# An antibody Fv against the inovirus-type Gp2 protein

A helix-borne tryptophan, ringed by light-chain side chains in the starting model, marks this site on the inovirus-type Gp2 protein of Escherichia coli. Nothing was assayed: all structures and effects on binding were computed.

Target, possibly a single domain: MPKSYTPNWFFTALLDNHINQMMARYSCLRALRMDFFYRKDTPDFLQPDHRWLELQLRMLLEQVEQFENIVGFFWVIEWTADHGFHAHVVFWIDRQRVKKIYPFAERIAECWQAITYNCGSAHRKRKLTAVCSHQTRIGNLDAHLTQTD

Starting Fv: VH: EVQLQESGPSLVKPSQTLSLTCSVTGDSIDSRFYSWIRKFPGNKLEYMGYISYSGNTNYHPSLKSRISITRDTSKNQHYLQLSSVTTEDTATYYCANDGLEYWGEGTLVTVSA VL: DIVLTQSPATLSVTPGDSVSLSCRASQSVYFRLHWYQQKSHESPRLLIKYASESVSGIPSRFSGSGSGTDFTLSINSVETEDFGMYFCQQSLQLPPTFGGGTKLEIK

Predicted complex (target, then binder):
Amino acid sequence: MPKSYTPNWFFTALLDNHINQMMARYSCLRALRMDFFYRKDTPDFLQPDHRWLELQLRMLLEQVEQFENIVGFFWVIEWTADHGFHAHVVFWIDRQRVKKIYPFAERIAECWQAITYNCGSAHRKRKLTAVCSHQTRIGNLDAHLTQTD
Amino acid sequence: EVQLQESGPSLVKPSQTLSLTCSVTGDSIDSRFYSWIRKFPGNKLEYMGYISYSGNTNYHPSLKSRISITRDTSKNQHYLQLSSVTTEDTATYYCANDGLEYWGEGTLVTVSA
Amino acid sequence: DIVLTQSPATLSVTPGDSVSLSCRASQSVYFRLHWYQQKSHESPRLLIKYASESVSGIPSRFSGSGSGTDFTLSINSVETEDFGMYFCQQSLQLPPTFGGGTKLEIK
């Protein structure tokens, strides 16, 4: 099975560049980390490569981009024996527009379920510390997009 | 075992609002998505929209201005409202689960003066 | 919207014949194609999901094949209870869309 999406120093550099680009436009960002999976007994799970997941993930991202409070995203696809192909996504939210992330994550998870025709599930992960571009960063982003639970 | 049953008036006048109820047994409506589908005379099927397990909705673009899907979780029911109906809305209306695997019996709604 | 074109519109057969019903999509739907049967005065019944996956409680004489844009429902040795309408449905994009149907009738 191909694992070309497994993070390394190259991934870290891509993430750093992405964060820098976002912070050039926004004063404070909140990270919403979500993982996107297929259920084991579905044809979606059994696909031989990442292309099916990428297609459906891009469909999700097109819908989520229409959410007024999402200002960017970053994603990686991973394969493991337990979960097959799955995605780790960080959605960047303008902190000054969104007070509660929990209902927002639930809406995204339901979009994934609809797009995948009930073959997929999505899970919110522990929140990252907010990142602000003015004067001083108030915390660190969790760069571990492969963590679960 | 999931069972679905549509109910509501079989005759509606043009310009009025069509209102239907889907009663669900064997499952809780806050555990999965539920859909409305209609079948026109001539066997054309049209997906109308869904309501999610948390109450969020998604509608067919052509119906978005006049459709509303709502629910009452205490009664385990969800509801279809279609406003400003015309004779072209005459159809058999079905509710179904999220995989369109379980369908209700359907209810014919005729729109005529 | 993804258009599904079913052919033939009507298929007249004798019980015992084996038949194939066609569904063609206006763009690839990959494996996201499902088949339904609807008899007079009944609700649609799911026969095949995801192009070729069997559904519990459906007789084994029903099978599906194809991927992408061209799909086939096969019925081996048609029985009298099989006469009625057959629809294909795609689940790749919202809204899901249905084909115009094939009527299977007794010759």
């Amino acid at each position: 099975m191909p694992k070309s999406y497994t993070p390394n120093w190259f991934f870290t550099a891509l993430l750093d560049n992405h964060i820098n680009q976002m912070m050039a436009r926004y004063s404070c960002l909140r990270a919403l980390r979500m993982d996107f999976f297929y259920r084991k007994d579905t044809p979606d799970f059994l696909q031989p490569d990442h292309r099916w997941l990428e297609l459906q993930l891009r469909m999700l991202l097109e819908q989520v981009e229409q959410f007024e409070n999402i200002v960017g995203f970053f994603w990686v696809i991973e394969w493991t024996a337990d979960h097959g192909f799955h995605a780790h996504v960080v959605f960047w939210i303008d902190r000054q527009r969104v007070k509660k992330i929990y209902p927002f994550a639930e809406r995204i998870a339901e979009c994934w379920q609809a797009i995948t025709y009930n073959c997929g599930s999505a899970h919110r992960k522990r929140k990252l510390t907010a990142v602000c571009s003015h004067q001083t960063r108030i915390g660190n982003l969790d760069a571990h997009l492969t963590q679960t639970d | 075992e999931v069972q679905l049953q549509e109910s509501g008036p079989s005759l509606v006048k043009p310009s009025q609002t069509l209102s239907l109820t889907c009663s669900v047994t064997g499952d809780s409506i806050d555990s999965r998505f539920y859909s409305w589908i209609r079948k026109f005379p001539g066997n054309k099927l049209e997906y109308m929209g869904y309501i999610s397990y948390s109450g969020n909705t998604n509608y067919h673009p052509s119906l978005k201005s006049r459709i509303s899907i709502t629910r009452d979780t205490s009664k385990n029911q969800h509801y279809l409202q279609l406003s400003s109906v015309t004779t072209e809305d005459t159809a058999t209306y079905y509710c179904a689960n999220d995989g369109l695997e379980y369908w209700g019996e359907g209810t014919l709604v005729t729109v005529s003066a | 919207d993804i258009v599904l074109t079913q052919s033939p519109a009507t298929l007249s057969v004798t019980p015992g014949d084996s038949v194939s019903l066609s569904c063609r999509a206006s763009q690839s739907v990959y494996f996201r194609l499902h088949w339904y049967q609807q008899k007079s005065h009944e609700s649609p019944r799911l026969l095949i999901k995801y192009a070729s996956e069997s559904v519990s409680g459906i007789p084994s004489r029903f099978s599906g094949s194809g991927s992408g844009t061209d799909f086939t429902l096969s019925i081996n040795s048609v029985e009298t209870e099989d006469f009625g309408m057959y629809f294909c449905q795609q689940s790749l994009q919202l809204p899901p869309t249905f084909g115009g149907g094939t009527k299977l009738e007794i010759k």

The prefixes H: and L: mark the binder's heavy and light chains, and unprefixed residues belong to the target. Numbering runs sequentially along each chain, without an antibody numbering scheme. A script made each variant from the running best, initially the starting Fv.

## The Trp52 patch and its neighbors

The first variant changed L:Leu92 to Ile in CDR-L3, where the leucine lay against Trp52. The edit was predicted to make the Fv bind much worse and was dropped. No reliable pose emerged. Isoleucine is just as hydrophobic but branches nearer the backbone, so shape may matter beside this ring.

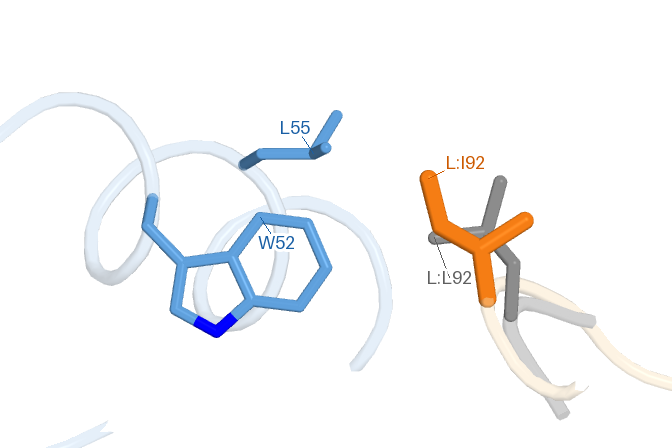
L:Leu92 to Ile beside Trp52 and Leu55, with the old side chain gray, the new one orange and target residues blue. Each close-up shows one of several predicted models, with close polar atoms joined by dashes; some don't hold up in repeat predictions, and the text doesn't count them.

The next variant combined H:Phe33 to Ile, H:Ser54 to Tyr, L:Phe31 to Thr and L:Ser91 to Pro. H:Phe33 had covered Glu110, Gln113 and Ala114, and H:Ser54 had hydrogen-bonded to Glu110. L:Phe31 had touched Pro43, Asp44, Gln47 and Trp52, while L:Ser91 met Tyr117. Predicted binding was severely impaired, and the set was discarded. The complex could not be modelled with confidence. Removing aromatic surface from both chains may have been costly, but no edit could be singled out.

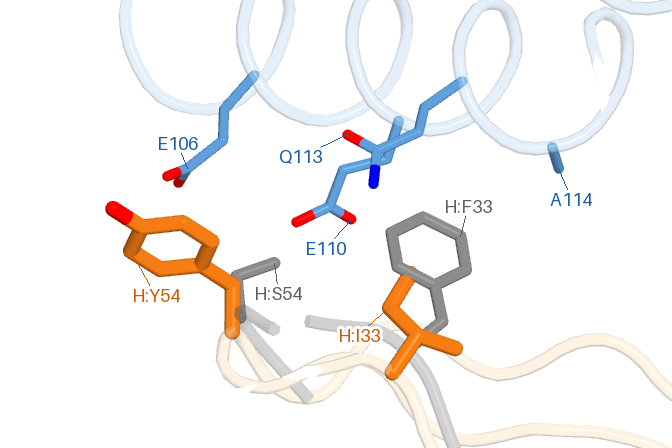
H:Ser54 to Tyr and H:Phe33 to Ile near Glu106, Glu110, Gln113 and Ala114, with the variant laid onto the earlier design's pose.

L:Tyr30 to Met was paired with L:Ser91 to Phe. The CDR-L1 tyrosine had rested on Trp52 and Leu55, and the CDR-L3 serine on Tyr117. Judged against the running best, the modelled hold was far looser, so neither was kept. Placement was uncertain. Methionine lacks a flat ring, and phenylalanine could have crowded a space suited to serine.

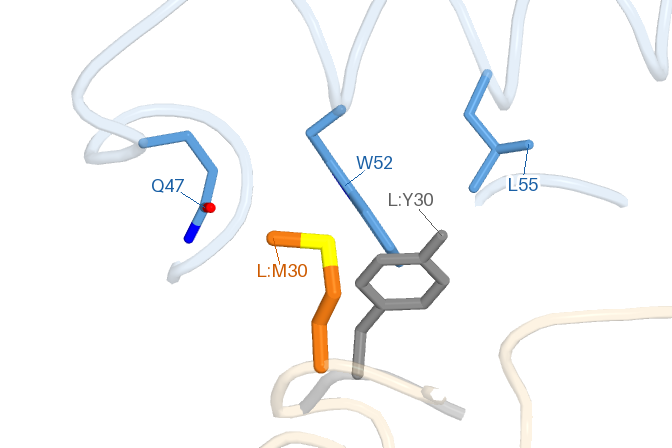
L:Tyr30 to Met near Gln47, Trp52 and Leu55.

## Ala114 and the Tyr117 loop

H:Tyr50 to Arg came with H:Gly99 to Ser. The CDR-H2 tyrosine had touched Ala114, and the backbone of the CDR-H3 glycine had hydrogen-bonded to Tyr117. The pair was predicted to be detrimental to binding and was set aside. Arginine still reached Ala114, but serine only grazed Tyr117. L:His34 and L:Gln89 also lost Tyr117, and H:Ser54 lost its backbone bond to Glu110. A charge may have suited alanine's methyl group poorly, though the edits were not separated.

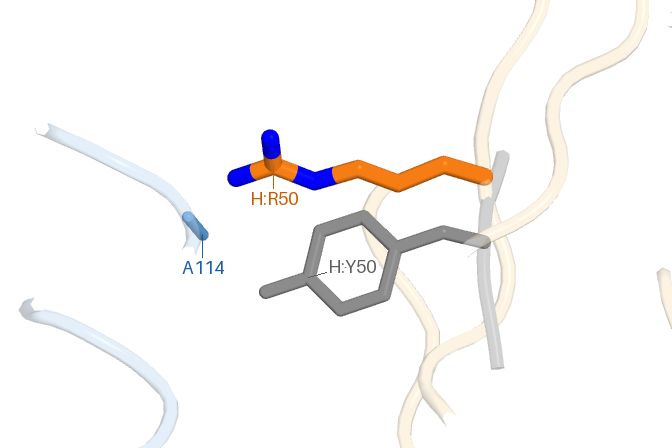
H:Tyr50 to Arg beside Ala114.

Another variant joined H:Asp98 to His with L:Glu53 to Gln. The CDR-H3 aspartate had touched and hydrogen-bonded to Asn118, whereas the CDR-L2 glutamate only brushed Pro43. In the model the pair favored complex formation, and it became the running best. Histidine bonded to the Ala114 backbone and lay against Ala114 and Tyr117, while glutamine remained peripheral. L:Leu94 gained contact with Ala114. H:Gly99 and L:Gln89 lost their bonds to Tyr117, and L:His34 its contact. A ring that both packs and hydrogen-bonds plausibly suited this spot, although removing negative charge at either position could have contributed.

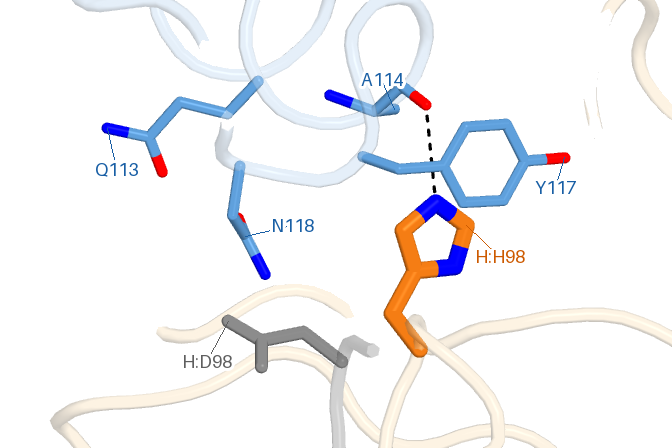
H:Asp98 to His among Gln113, Ala114, Tyr117 and Asn118.

## Around Asp44, Glu110 and Asn118

L:Arg32 to Ser altered a CDR-L1 residue that formed a salt bridge with Asp44, lay against Trp52 and Thr116, and bonded to the Thr116 backbone. The Fv was predicted to bind much worse, and arginine stayed. No dependable pose was found. Serine presumably had neither the reach nor the charge to link these parts of the target.

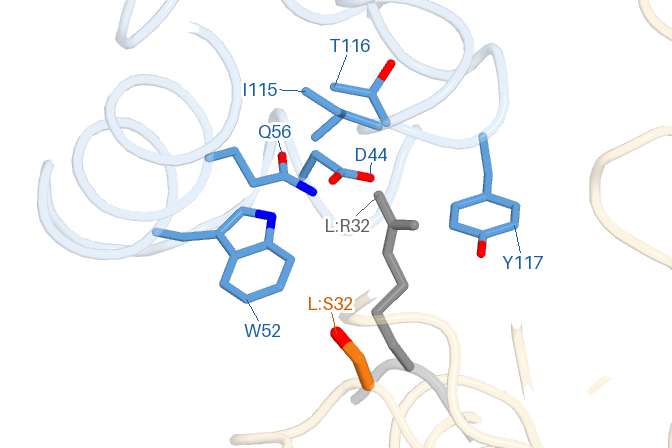
L:Arg32 to Ser among Asp44, Trp52, Gln56, Ile115, Thr116 and Tyr117.

H:Asn56 to Thr was tried with L:Pro96 to Met. The CDR-H2 asparagine had hydrogen-bonded to Glu110, and the CDR-L3 proline had skimmed Tyr117. Computed binding was greatly impaired, so both were rejected. The pose was unresolved, and these modest original contacts did not explain so large a loss.

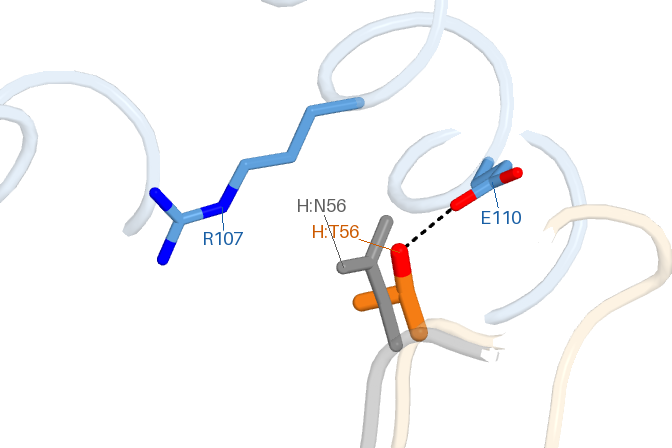
H:Asn56 to Thr near Arg107 and Glu110.

H:Gly99 to Glu added a side chain where glycine now made only glancing contact with Tyr117. The variant's modelled hold was firmer, and it became the running best. Glutamate packed against Tyr117 and Asn118 and hydrogen-bonded to Asn118. Its length probably reached surface that glycine, and the serine tried earlier, could not.

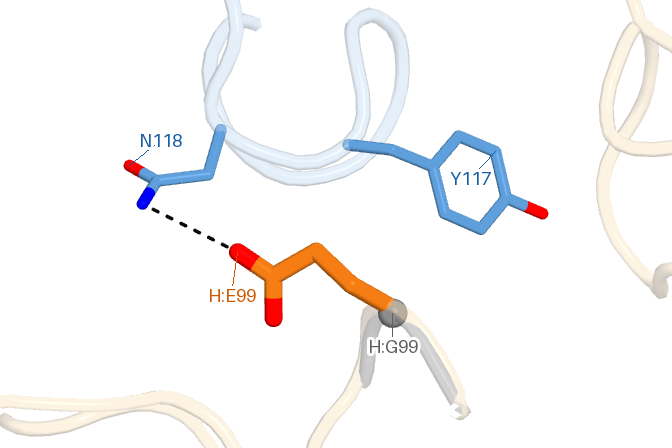
H:Gly99 to Glu beside Tyr117 and Asn118.

## CDR-L1 between Pro43 and Trp52

L:Phe31 to Trp enlarged the ring touching Pro43, Asp44, Gln47 and Trp52. The edit was predicted to be roughly neutral for binding and was not adopted. Tryptophan met the same residues, while L:Arg32 lost its packing against Thr116. The larger ring apparently fitted without finding new partners.

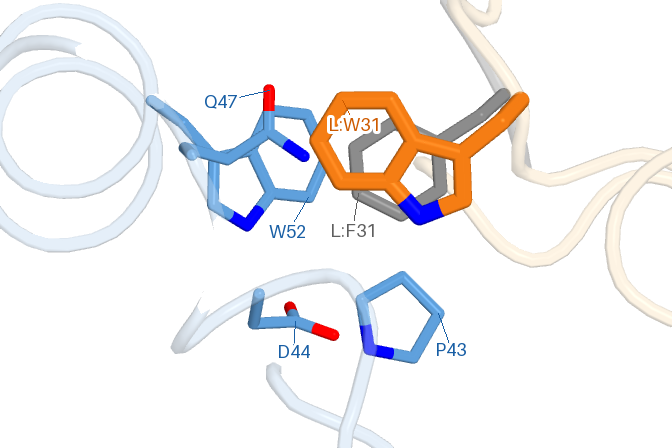
L:Phe31 to Trp among Pro43, Asp44, Gln47 and Trp52.

A broader variant carried H:Asn56 to Arg, L:Phe31 to Ile, L:Arg32 to Lys and L:Tyr50 to Arg. These replaced the asparagine bonded to Glu110, the ring beside Trp52, the arginine linking Asp44 to Thr116, and a CDR-L2 tyrosine on Pro43. The set strongly disfavored complex formation in the model and was discarded. With no trustworthy pose, lost aromatic packing was only one possible explanation.

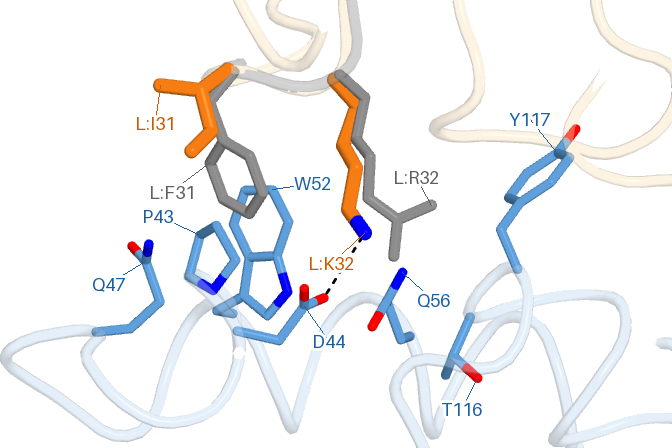
L:Arg32 to Lys and L:Phe31 to Ile near Pro43, Asp44, Gln47, Trp52, Gln56, Thr116 and Tyr117.

L:Arg32 to Asn again replaced the residue spanning Asp44, Trp52 and Thr116. It was predicted to make the Fv bind far worse and was dropped. The Fv could not be placed reliably. Asparagine can donate hydrogen bonds but, like serine, is short and neutral, suggesting that polarity alone was insufficient.

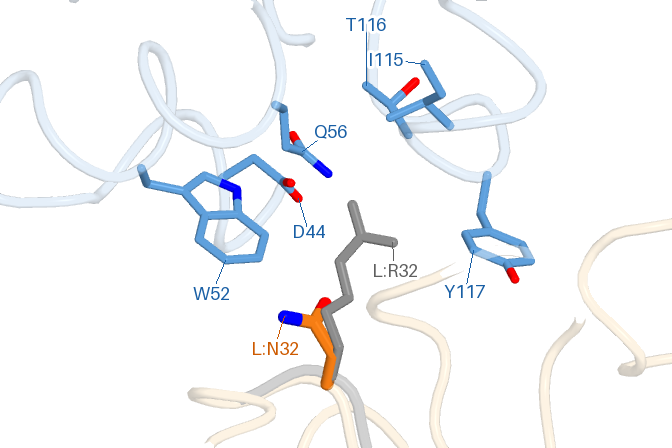
L:Arg32 to Asn among Asp44, Trp52, Gln56, Ile115, Thr116 and Tyr117.

## CDR-L3 and the flanking contacts

L:Pro96 to Ile replaced a proline that by now rested against Tyr117. Predicted binding was essentially preserved, and the running best stood. Isoleucine hardly reached Tyr117. H:Glu99 gained a backbone bond to that tyrosine, L:His34 regained contact with it, and L:Arg32 bonded to the Ile115 backbone. Meanwhile L:Leu92 lost Met59 and L:Leu94 lost Ala114, so gains and losses may have cancelled.

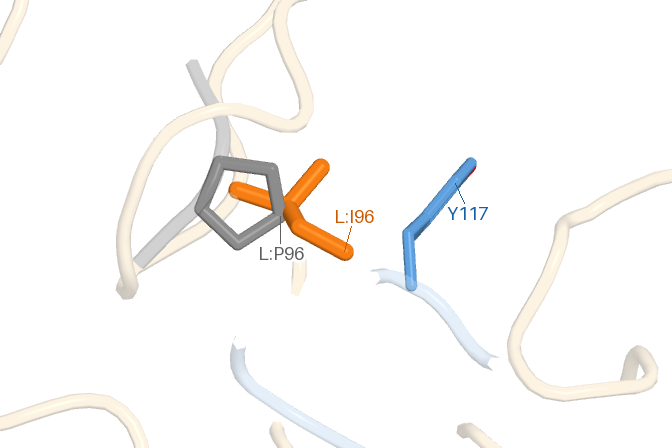
L:Pro96 to Ile beside Tyr117.

L:Tyr50 to Ile accompanied L:Leu92 to Glu. The tyrosine had touched Pro43, and the leucine Trp52 and Met59. The modelled hold was much looser, and neither edit was retained. No convincing pose resulted. A carboxylate would be expected to suit those hydrophobic neighbors poorly, but losing the tyrosine could also have mattered.

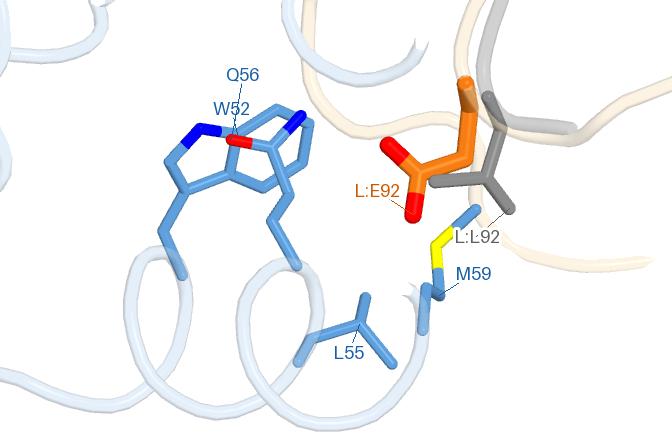
L:Leu92 to Glu near Trp52, Leu55, Gln56 and Met59.

## CDR-H2 and the Glu110 helix

One variant combined H:Ser52 to Thr, H:Tyr53 to Lys, L:Pro95 to Leu and L:Pro96 to Ala. Both heavy-chain residues had touched Glu110, the serine also hydrogen-bonding to it. L:Pro96 had met Tyr117, while L:Pro95 had no consistent contact. The set was predicted to benefit binding and became the running best.

Threonine kept serine's interactions, and lysine bonded to Gln113 and, through a backbone hydrogen bond, to Glu110. The new light-chain residues only brushed Tyr117, but neighboring L:Leu94 gained contact with Gln63 and a backbone bond to Tyr117. The bonds from H:Asn56 to Glu110 and H:Glu99 to Asn118 disappeared, as did L:Leu92's contact with Met59. Replacing the prolines may have let CDR-L3 settle differently, though the gain could not be assigned to one edit.

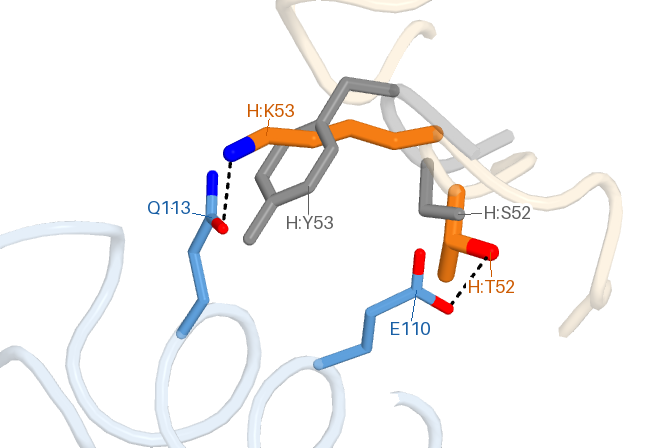
H:Tyr53 to Lys and H:Ser52 to Thr beside Glu110 and Gln113.

H:Phe33 to Met, H:Thr52 to Ile, L:Phe31 to His and L:Arg32 to Lys were made together. The heavy-chain pair had both touched Glu110, with threonine hydrogen-bonding to it, and the light-chain pair had both met Asp44 and Trp52. The set disfavored complex formation in the model and was not kept.

Methionine retained Gln113 and Ala114 but lost Glu110. Isoleucine touched Glu110 without a hydrogen bond, and H:Lys53 lost its backbone bond there. Histidine bonded to Asp44 and kept the ring's other contacts, while lysine preserved the salt bridge and Trp52 contact but lost Thr116. H:Glu99 regained its Asn118 bond. The losses at Glu110 and Thr116 plausibly outweighed the gains.

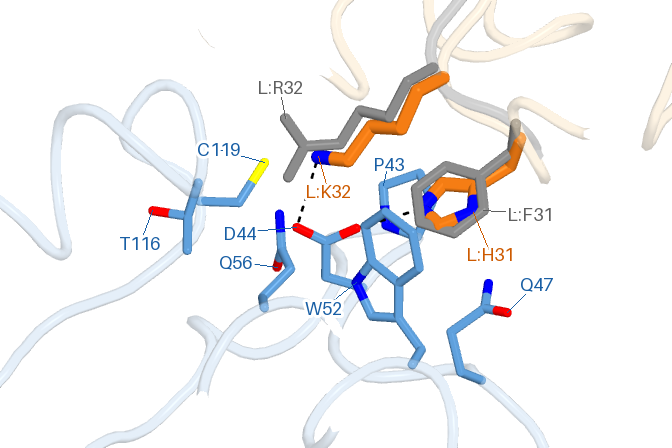
L:Arg32 to Lys and L:Phe31 to His near Pro43, Asp44, Gln47, Trp52, Gln56, Thr116 and Cys119.

## The resulting interface

The overall best carried H:Thr52, H:Lys53, H:His98, H:Glu99, L:Gln53, L:Leu95 and L:Ala96. It was predicted to bind far better than the starting Fv, with a confidently modelled interface.

Its sequence: VH: EVQLQESGPSLVKPSQTLSLTCSVTGDSIDSRFYSWIRKFPGNKLEYMGYITKSGNTNYHPSLKSRISITRDTSKNQHYLQLSSVTTEDTATYYCANHELEYWGEGTLVTVSA VL: DIVLTQSPATLSVTPGDSVSLSCRASQSVYFRLHWYQQKSHESPRLLIKYASQSVSGIPSRFSGSGSGTDFTLSINSVETEDFGMYFCQQSLQLLATFGGGTKLEIK

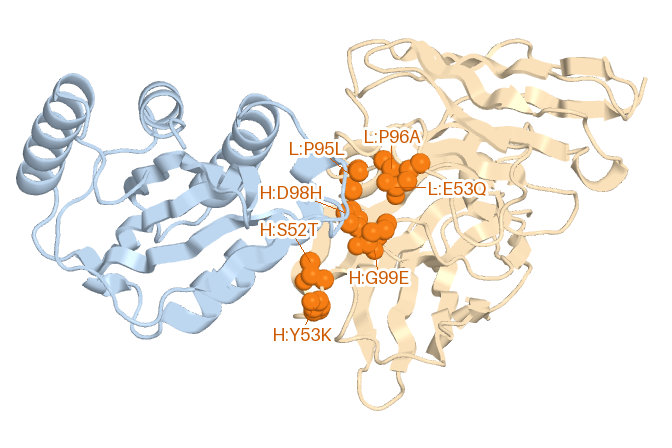
The whole final complex, with the target pale blue, the binder pale orange and side chains that differ from the start as orange spheres.

## What the predictions favor

Around Trp52, the predictions favored arginine at L:32, linking Asp44 to the Thr116 backbone, and leucine at L:92. Phenylalanine and tryptophan served about equally at L:31. Tyrosines at L:30 and L:50 completed this side, though neither was edited alone.

At Ala114, Tyr117 and Asn118, the favored design offered a hydrogen-bonding ring at H:98, a long polar side chain at H:99, a small serine at L:91 and backbone bonds from CDR-L3. Proline at L:96 was replaceable. Along the Glu110 helix, it used hydroxyls at H:52 and H:54, lysine at H:53, and aromatics at H:33 and H:50.

The clearest things to avoid were short, neutral residues at L:32 and isoleucine at L:92. On the weaker evidence of combined edits, the predictions also argued against charge at L:92, stripping aromatic rings from the Trp52 patch or H:33, and giving up the hydroxyls facing Glu110.